Student: The target is the tail terminator from Bacillaceae, with this sequence: MIQNKPLKDIHREIRAKVREVLEQAPELAEIKRIVYGDKVRVGTLHTPAIWIVPEPYAPNLVGGKTADHDIRFNFVVLVKANDPEQALEKAHDLALTVYDVLVKDRTLGGTVSDVRATQIDPAYEMGNNTQVCWSAVQFDFRVKRRE

The starting minibinder is: MKSLKELMEEALDARDIRAFARYALEYLAEFGAKDRETGRRIFASYGGRARFTPSARVAIQLLLERLDQ

The predicted pose of the binder on its target:
Amino acid sequence: MIQNKPLKDIHREIRAKVREVLEQAPELAEIKRIVYGDKVRVGTLHTPAIWIVPEPYAPNLVGGKTADHDIRFNFVVLVKANDPEQALEKAHDLALTVYDVLVKDRTLGGTVSDVRATQIDPAYEMGNNTQVCWSAVQFDFRVKRRE
Amino acid sequence: MKSLKELMEEALDARDIRAFARYALEYLAEFGAKDRETGRRIFASYGGRARFTPSARVAIQLLLERLDQ
């Protein structure tokens, strides 16, 4: 319940477990690439793809030397296709599927004390000669940690 | 009258991804081929404005890649 280990190790475990859960989900079998970070060049990216993007958060001291860390990741689904409507629908459908996959286990395999979605986006397109559509879901992974 | 740069920045501050994408494409059409380095610096600078809007950061990445073409 309350973790007493380096914060970098907590982040590493969550990062690894999230990737594992997404990789093993049969509902996401058509995903070609899962990437940590948002600096990967989209033009050469095999899609459908998921970016696991770390987001800023602030630890919240809740008593004594214990803090709640709502460790935040944004899960971006990117789809390239010739038909914009199909790409928009697929990006949105896959992002909603990522949501369903992640909410199944509120402990993320025992690595966190809670899993909670904080934002679900609609689908977006860049338009005009860009054949990339995307959607995203954002999650907080709560860990109670002895500081 | 507001410039395209001002409109892009207002859209980012309002977290309006669709408006941002529209204004940014207009900016590229008008200025991008003429001065790619200036456009790159402007779009790269928008990371902070989109700090809390992850889907806007995707749009920024796509714009930066288009400038590389």

Tutor: All structures and binding effects here are predictions from computer-modelled interfaces, not measurements.

Student: The first candidate has L25->N, R49->K and S55->N. L25 lies against the target's M126 and G127, and R49 has no steady contact. S55 hydrogen-bonds to the target's D121 and W134 and touches Y124. What happens?

Tutor: The edits are predicted to diminish binding greatly, so the starting design stays. The candidate finds no reliable placement, which leaves no contacts to explain why.

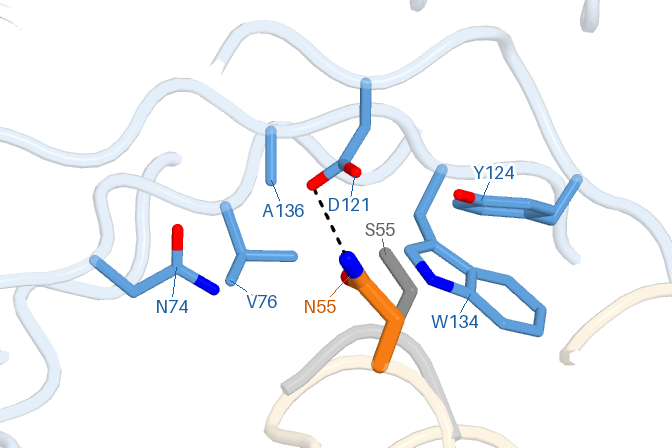
S55->N near the target's D121, Y124 and W134, with the old side chain gray, the new one orange and target residues blue. The close-ups each come from a single predicted structure, whose polar contacts are dashed; only those that persist from model to model count as bonds in the text.

Student: What about R18->L, P54->T and L62->Y? R18 touches the target's Y124 and hydrogen-bonds to its A123 backbone. P54 meets the target's N74, and L62 nestles among its V42, M126, V132 and W134.

Tutor: This is a far poorer predicted binder, with an uncertain pose. Leucine cannot make arginine's hydrogen bond, and tyrosine may crowd that hydrophobic cluster.

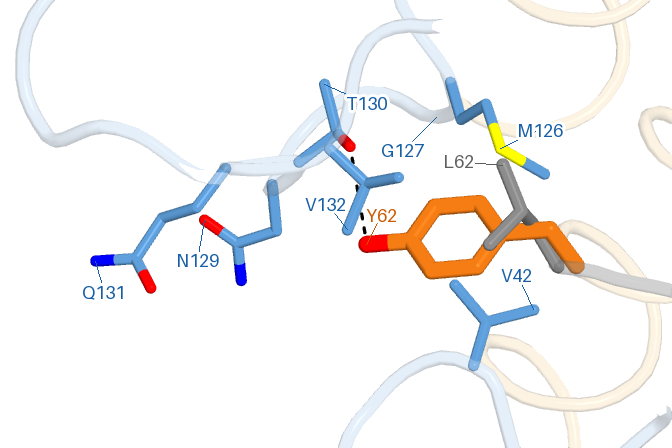
L62->Y near the target's V42, M126 and V132.

Student: Suppose we combine L25->N and S55->N with P54->I, replacing the proline beside the target's N74?

Tutor: That is predicted to boost binding, and it becomes the current lead. In the fourth helix, I54 reaches the target's V53 and V76 as well as N74, while N55 keeps hydrogen bonds to its D121 and W134. In the second helix, N25 bonds to the target's M126 backbone, although V58 elsewhere loses touch with the target's V76. Isoleucine probably covers the strand surface better than proline. Both asparagines also appear in the first candidate, so their value seems to depend on the accompanying edit.

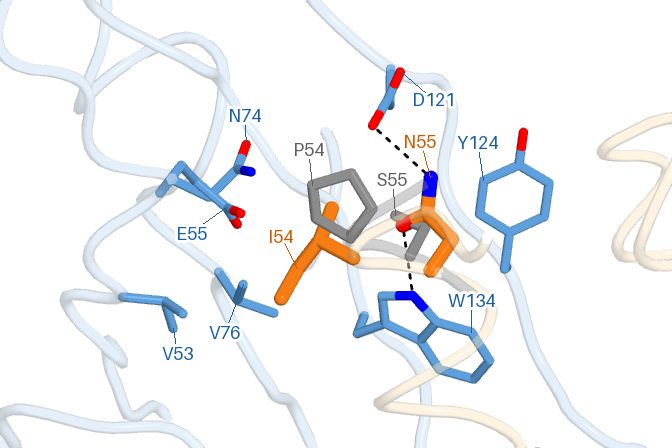
S55->N and P54->I near the target's V53, N74, V76, D121 and W134.

Student: Next come L63->E, E65->R and R66->Y. L63 rests on the target's M126, and R66 grazes its N128 and T130. E65 lies against the target's R41 and V42 and hydrogen-bonds to the backbone of V42 and G43.

Tutor: The predicted effect is strongly negative, and no dependable pose emerges. Arginine cannot accept backbone hydrogen bonds as glutamate does, and the target's R41 may repel it. A charge at 63 probably suits methionine poorly too.

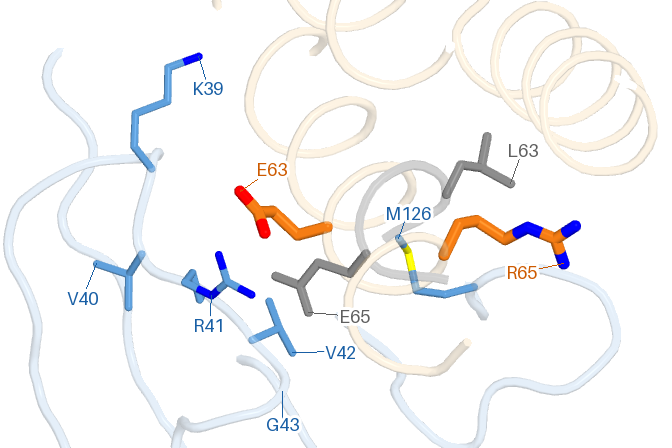
E65->R and L63->E near the target's R41, V42, G43 and M126.

Student: How do A21->I, F31->L and L63->F fare? A21 and L63 both touch the target's M126, while F31, in a loop, makes no lasting contact.

Tutor: They give a better predicted binder, which takes over as the current lead. I21 touches the target's W134 as well as M126, F63 stays on M126, and L31 remains off the interface. Larger hydrophobic side chains plausibly enclose the methionine more fully, though no single edit can take the credit.

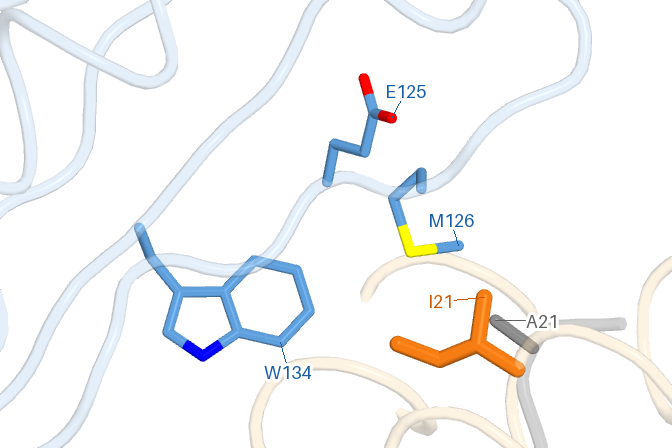
A21->I near the target's E125, M126 and W134.

Student: And I17->V, N55->K and Q61->N? I17 leans on the target's Y124, N55 bonds to its D121 and W134, and Q61 bonds to its V40 backbone.

Tutor: Predicted binding drops sharply, and the placement is unresolved. Lysine might seem a good partner for the target's D121, but it cannot both donate and accept hydrogen bonds like asparagine. The other two edits shorten side chains that may need their reach.

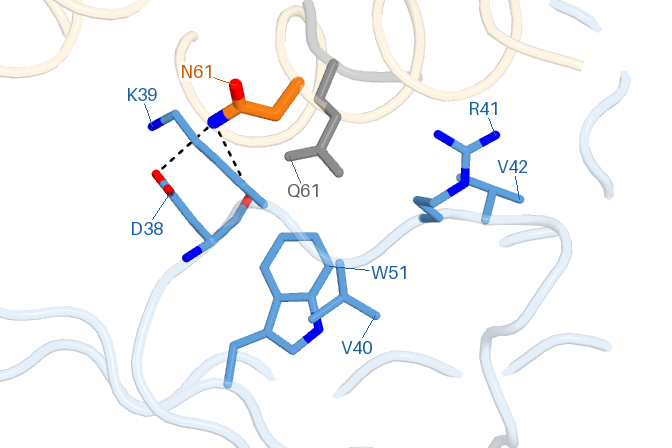
Q61->N near the target's D38, V40 and R41.

Student: Take I17->F, R18->Q and R66->V. I17 and R18 both touch the target's Y124. R18 also bonds to its A123 backbone, and R66 now bonds to its T130.

Tutor: These are predicted to be very damaging. F17 and Q18 still touch the target's Y124, but both arginine hydrogen bonds vanish, and V66 only brushes its N128 and T130. V58 gains the target's W51 and V76, while N25 stops leaning on its N128. The added packing apparently cannot make up for the lost polar contacts.

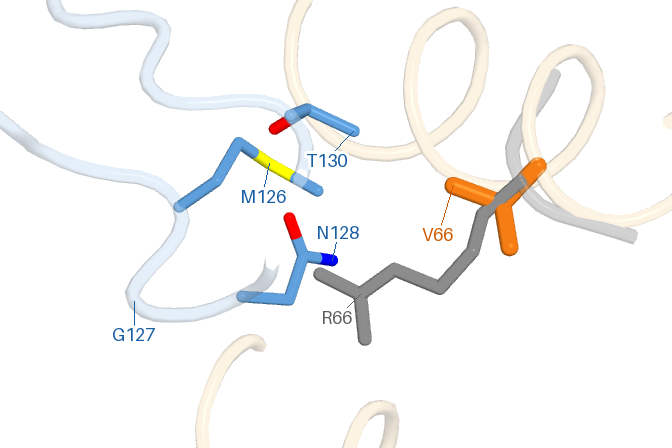
R66->V near the target's M126, N128 and T130.

Student: What of I21->V, A59->L and E65->R? I21 spans the target's M126 and W134, A59 sits against that tryptophan, and E65 holds the target's V42 and G43 backbone.

Tutor: The candidate is a much poorer predicted binder, without a trustworthy pose. The charge reversal at 65 is again a suspect, and leucine may not fit where alanine meets the ring.

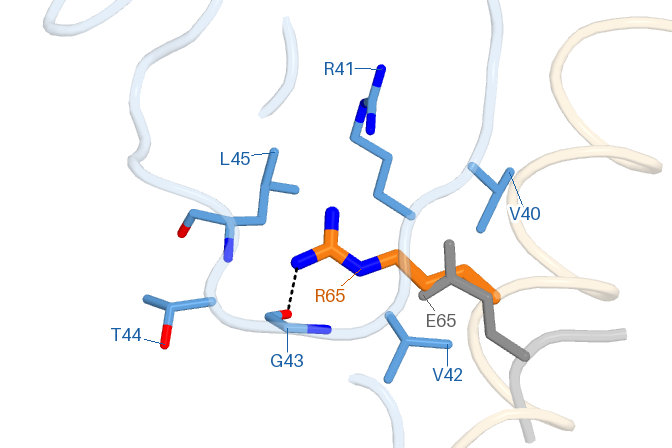
E65->R near the target's R41, V42 and G43.

Student: Consider I54->H, F63->I and R66->I. I54 covers the target's V53, N74 and V76, F63 touches its M126, and R66 bonds to its T130.

Tutor: They are predicted to diminish binding substantially. H54 hydrogen-bonds to the target's N74 but leaves both valines. I63 and I66 touch the target's M126, and the T130 bond is gone. Among other shifts, N25 switches its backbone bond from the target's M126 to G127, and E65 loses its bond to the target's G43. One new hydrogen bond seems a poor exchange for those losses.

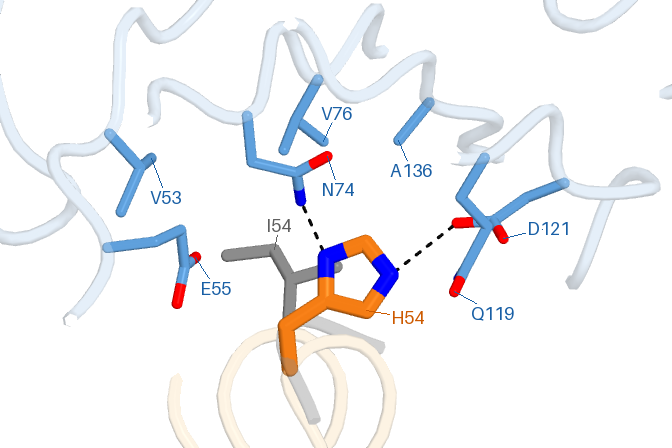
I54->H near the target's V53, N74 and V76.

Student: How about R57->M, L62->V and D68->S? R57 forms a salt bridge with the target's E55, and D68 starts out with one to its R41. L62 occupies the hydrophobic cluster.

Tutor: The effect on predicted binding is heavily negative, with no settled pose. Neutral side chains cannot form salt bridges, and valine may be too short to fill leucine's space.

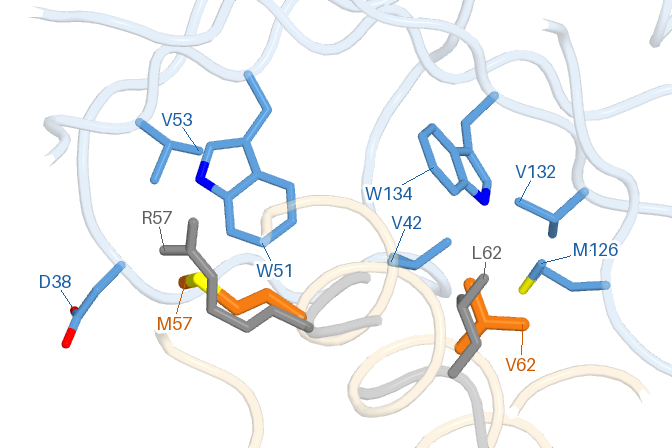
L62->V and R57->M near the target's V42, W51, M126, V132 and W134.

Student: What do I54->V, V58->A and L62->S do? I54 lies on the target's V53, N74 and V76, while V58 and L62 both contact its W134.

Tutor: They make a far poorer predicted binder whose position is unclear. All three shrink hydrophobic side chains along one helix face, probably leaving gaps.

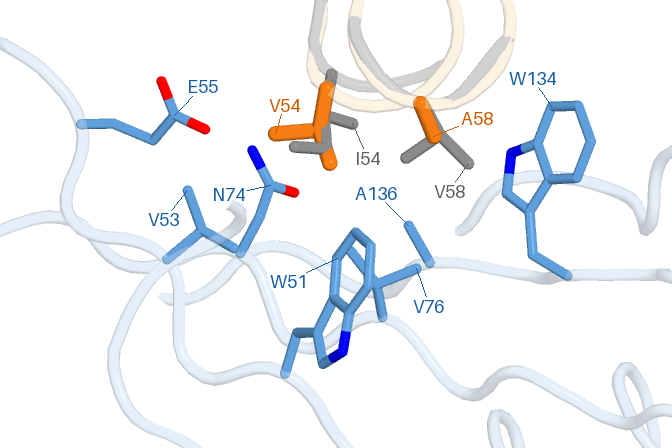
I54->V and V58->A, overlaid on the lead's pose, near the target's V53, V76 and W134.

Student: Then N25->Y, L62->W and R66->E? N25 bonds to the target's N128 and M126 backbone, L62 sits between its V42 and M126, and R66 bonds to its T130.

Tutor: A large loss of binding is predicted, and the complex is ill defined. Tryptophan may overfill the space at 62, while the other edits could disrupt hydrogen bonds along the target's loop.

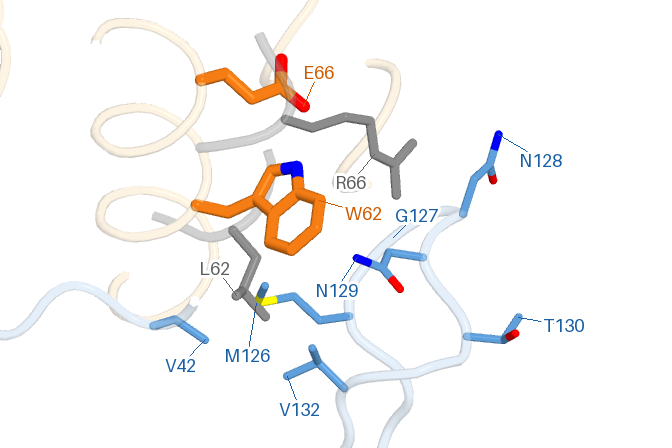
L62->W and R66->E near the target's V42, M126, N128 and T130.

Student: Another candidate carries I54->E, N55->F and L62->M. These replace the contact with the target's V53 and V76, the hydrogen bonds to its D121 and W134, and the leucine beside its V132.

Tutor: This set is predicted to be highly damaging, and it yields no convincing pose. Glutamate would put charge on the valines, near the target's E55, and phenylalanine cannot make asparagine's bonds. Methionine is a mild change, but it cannot be judged in this company.

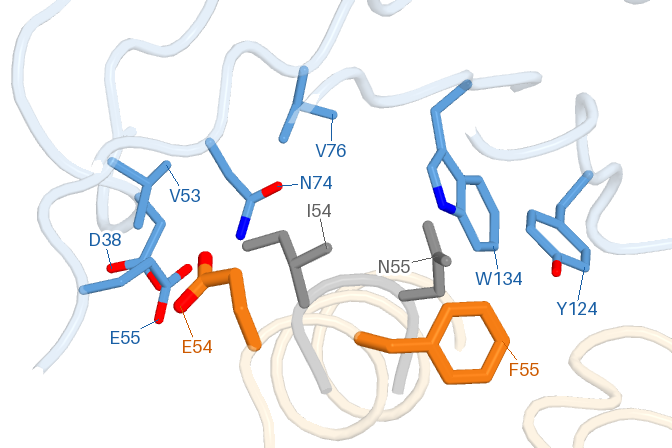
N55->F and I54->E, overlaid on the lead's pose, near the target's E55, V76, Y124 and W134.

Student: What about D35->E and G47->L in the third helix, with T53->N in the following loop? None of the old residues touches the target consistently.

Tutor: Together they are predicted to be advantageous, and this becomes the current lead. The new residues make no steady contact either, but V58 gains the target's W51 and V76. Replacing glycine might stabilize the helix, though the contacts do not really explain the gain.

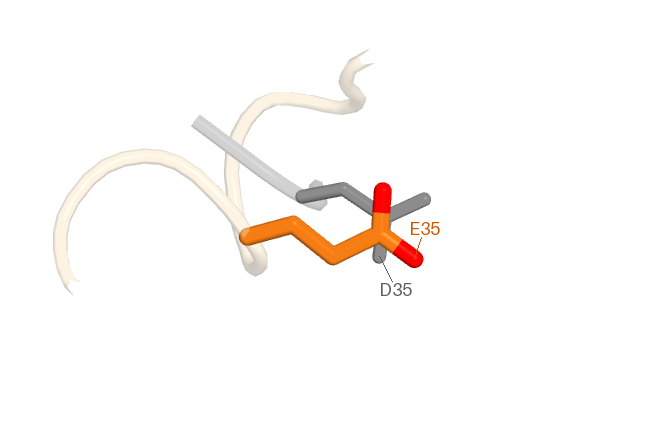
D35->E, with no target residue close enough to be drawn.

Student: How do I21->T, V58->I and A59->R compare? All three old residues touch the target's W134, with I21 also on its M126 and V58 on its W51 and V76.

Tutor: Predicted binding is much weaker, and the pose is doubtful. Threonine brings polarity to a hydrophobic patch, and arginine brings bulk and charge where alanine probably fits snugly.

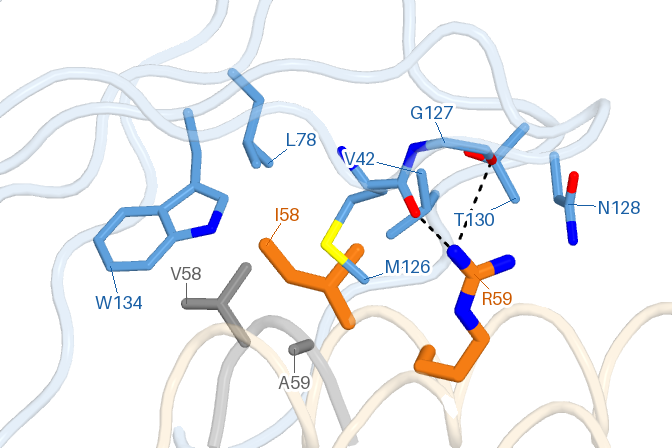
V58->I and A59->R near the target's L78, M126 and W134.

Student: And I21->L, I54->W and V58->A? I21 contacts the target's M126 and W134, I54 its V53, N74 and V76, and V58 its W51, V76 and W134.

Tutor: The predicted effect is severely negative, again without a credible placement. Tryptophan may be too bulky at 54, and alanine too small at 58, so being hydrophobic is probably not enough.

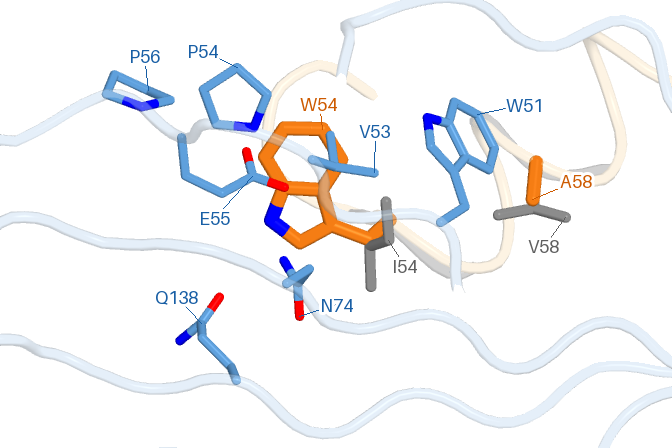
I54->W and V58->A, overlaid on the lead's pose, near the target's W51, V53 and N74.

Student: Which design comes out best overall?

Tutor: The current lead, carrying A21->I, L25->N, F31->L, D35->E, G47->L, T53->N, P54->I, S55->N and L63->F. It is a far better predicted binder than the start, with a confidently modelled interface: MKSLKELMEEALDARDIRAFIRYANEYLAELGAKERETGRRIFASYLGRARFNINARVAIQLFLERLDQ

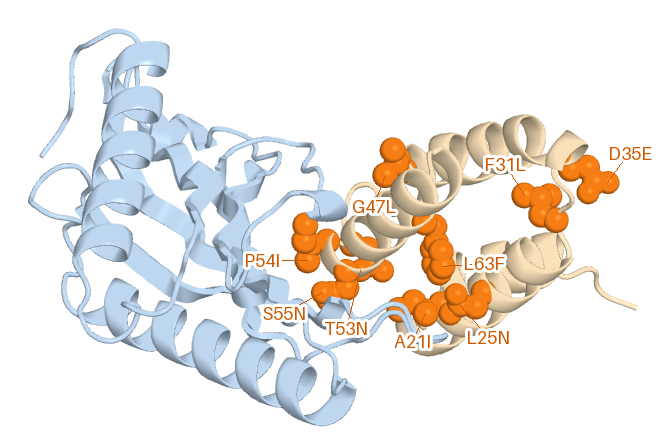
The whole final complex, with the target pale blue, the binder pale orange and side chains that differ from the start as orange spheres.

Student: What does this target want from a binder?

Tutor: The predictions favor closely fitted hydrophobic side chains from the second and fourth helices. The binder's I21, L62 and F63 surround the target's M126, while I21, V58, a small A59 and L62 cover its W134. The binder's I54 takes the target's V53 and V76, and I17 its Y124.

Around that core, they favor matched polar partners: N55 for the target's D121 and W134, R57 for its E55, and R66 for its T130. The binder's R18, N25, Q61 and E65 hydrogen-bond to the target's backbone at A123, M126, D38 and V42/G43, respectively.

They argue against resizing L62, enlarging A59, shrinking V58, putting polar or very bulky residues at 54, reversing the charge at 65, or giving up the arginines' polar contacts. Because the edits come in groups, each preference remains an inference.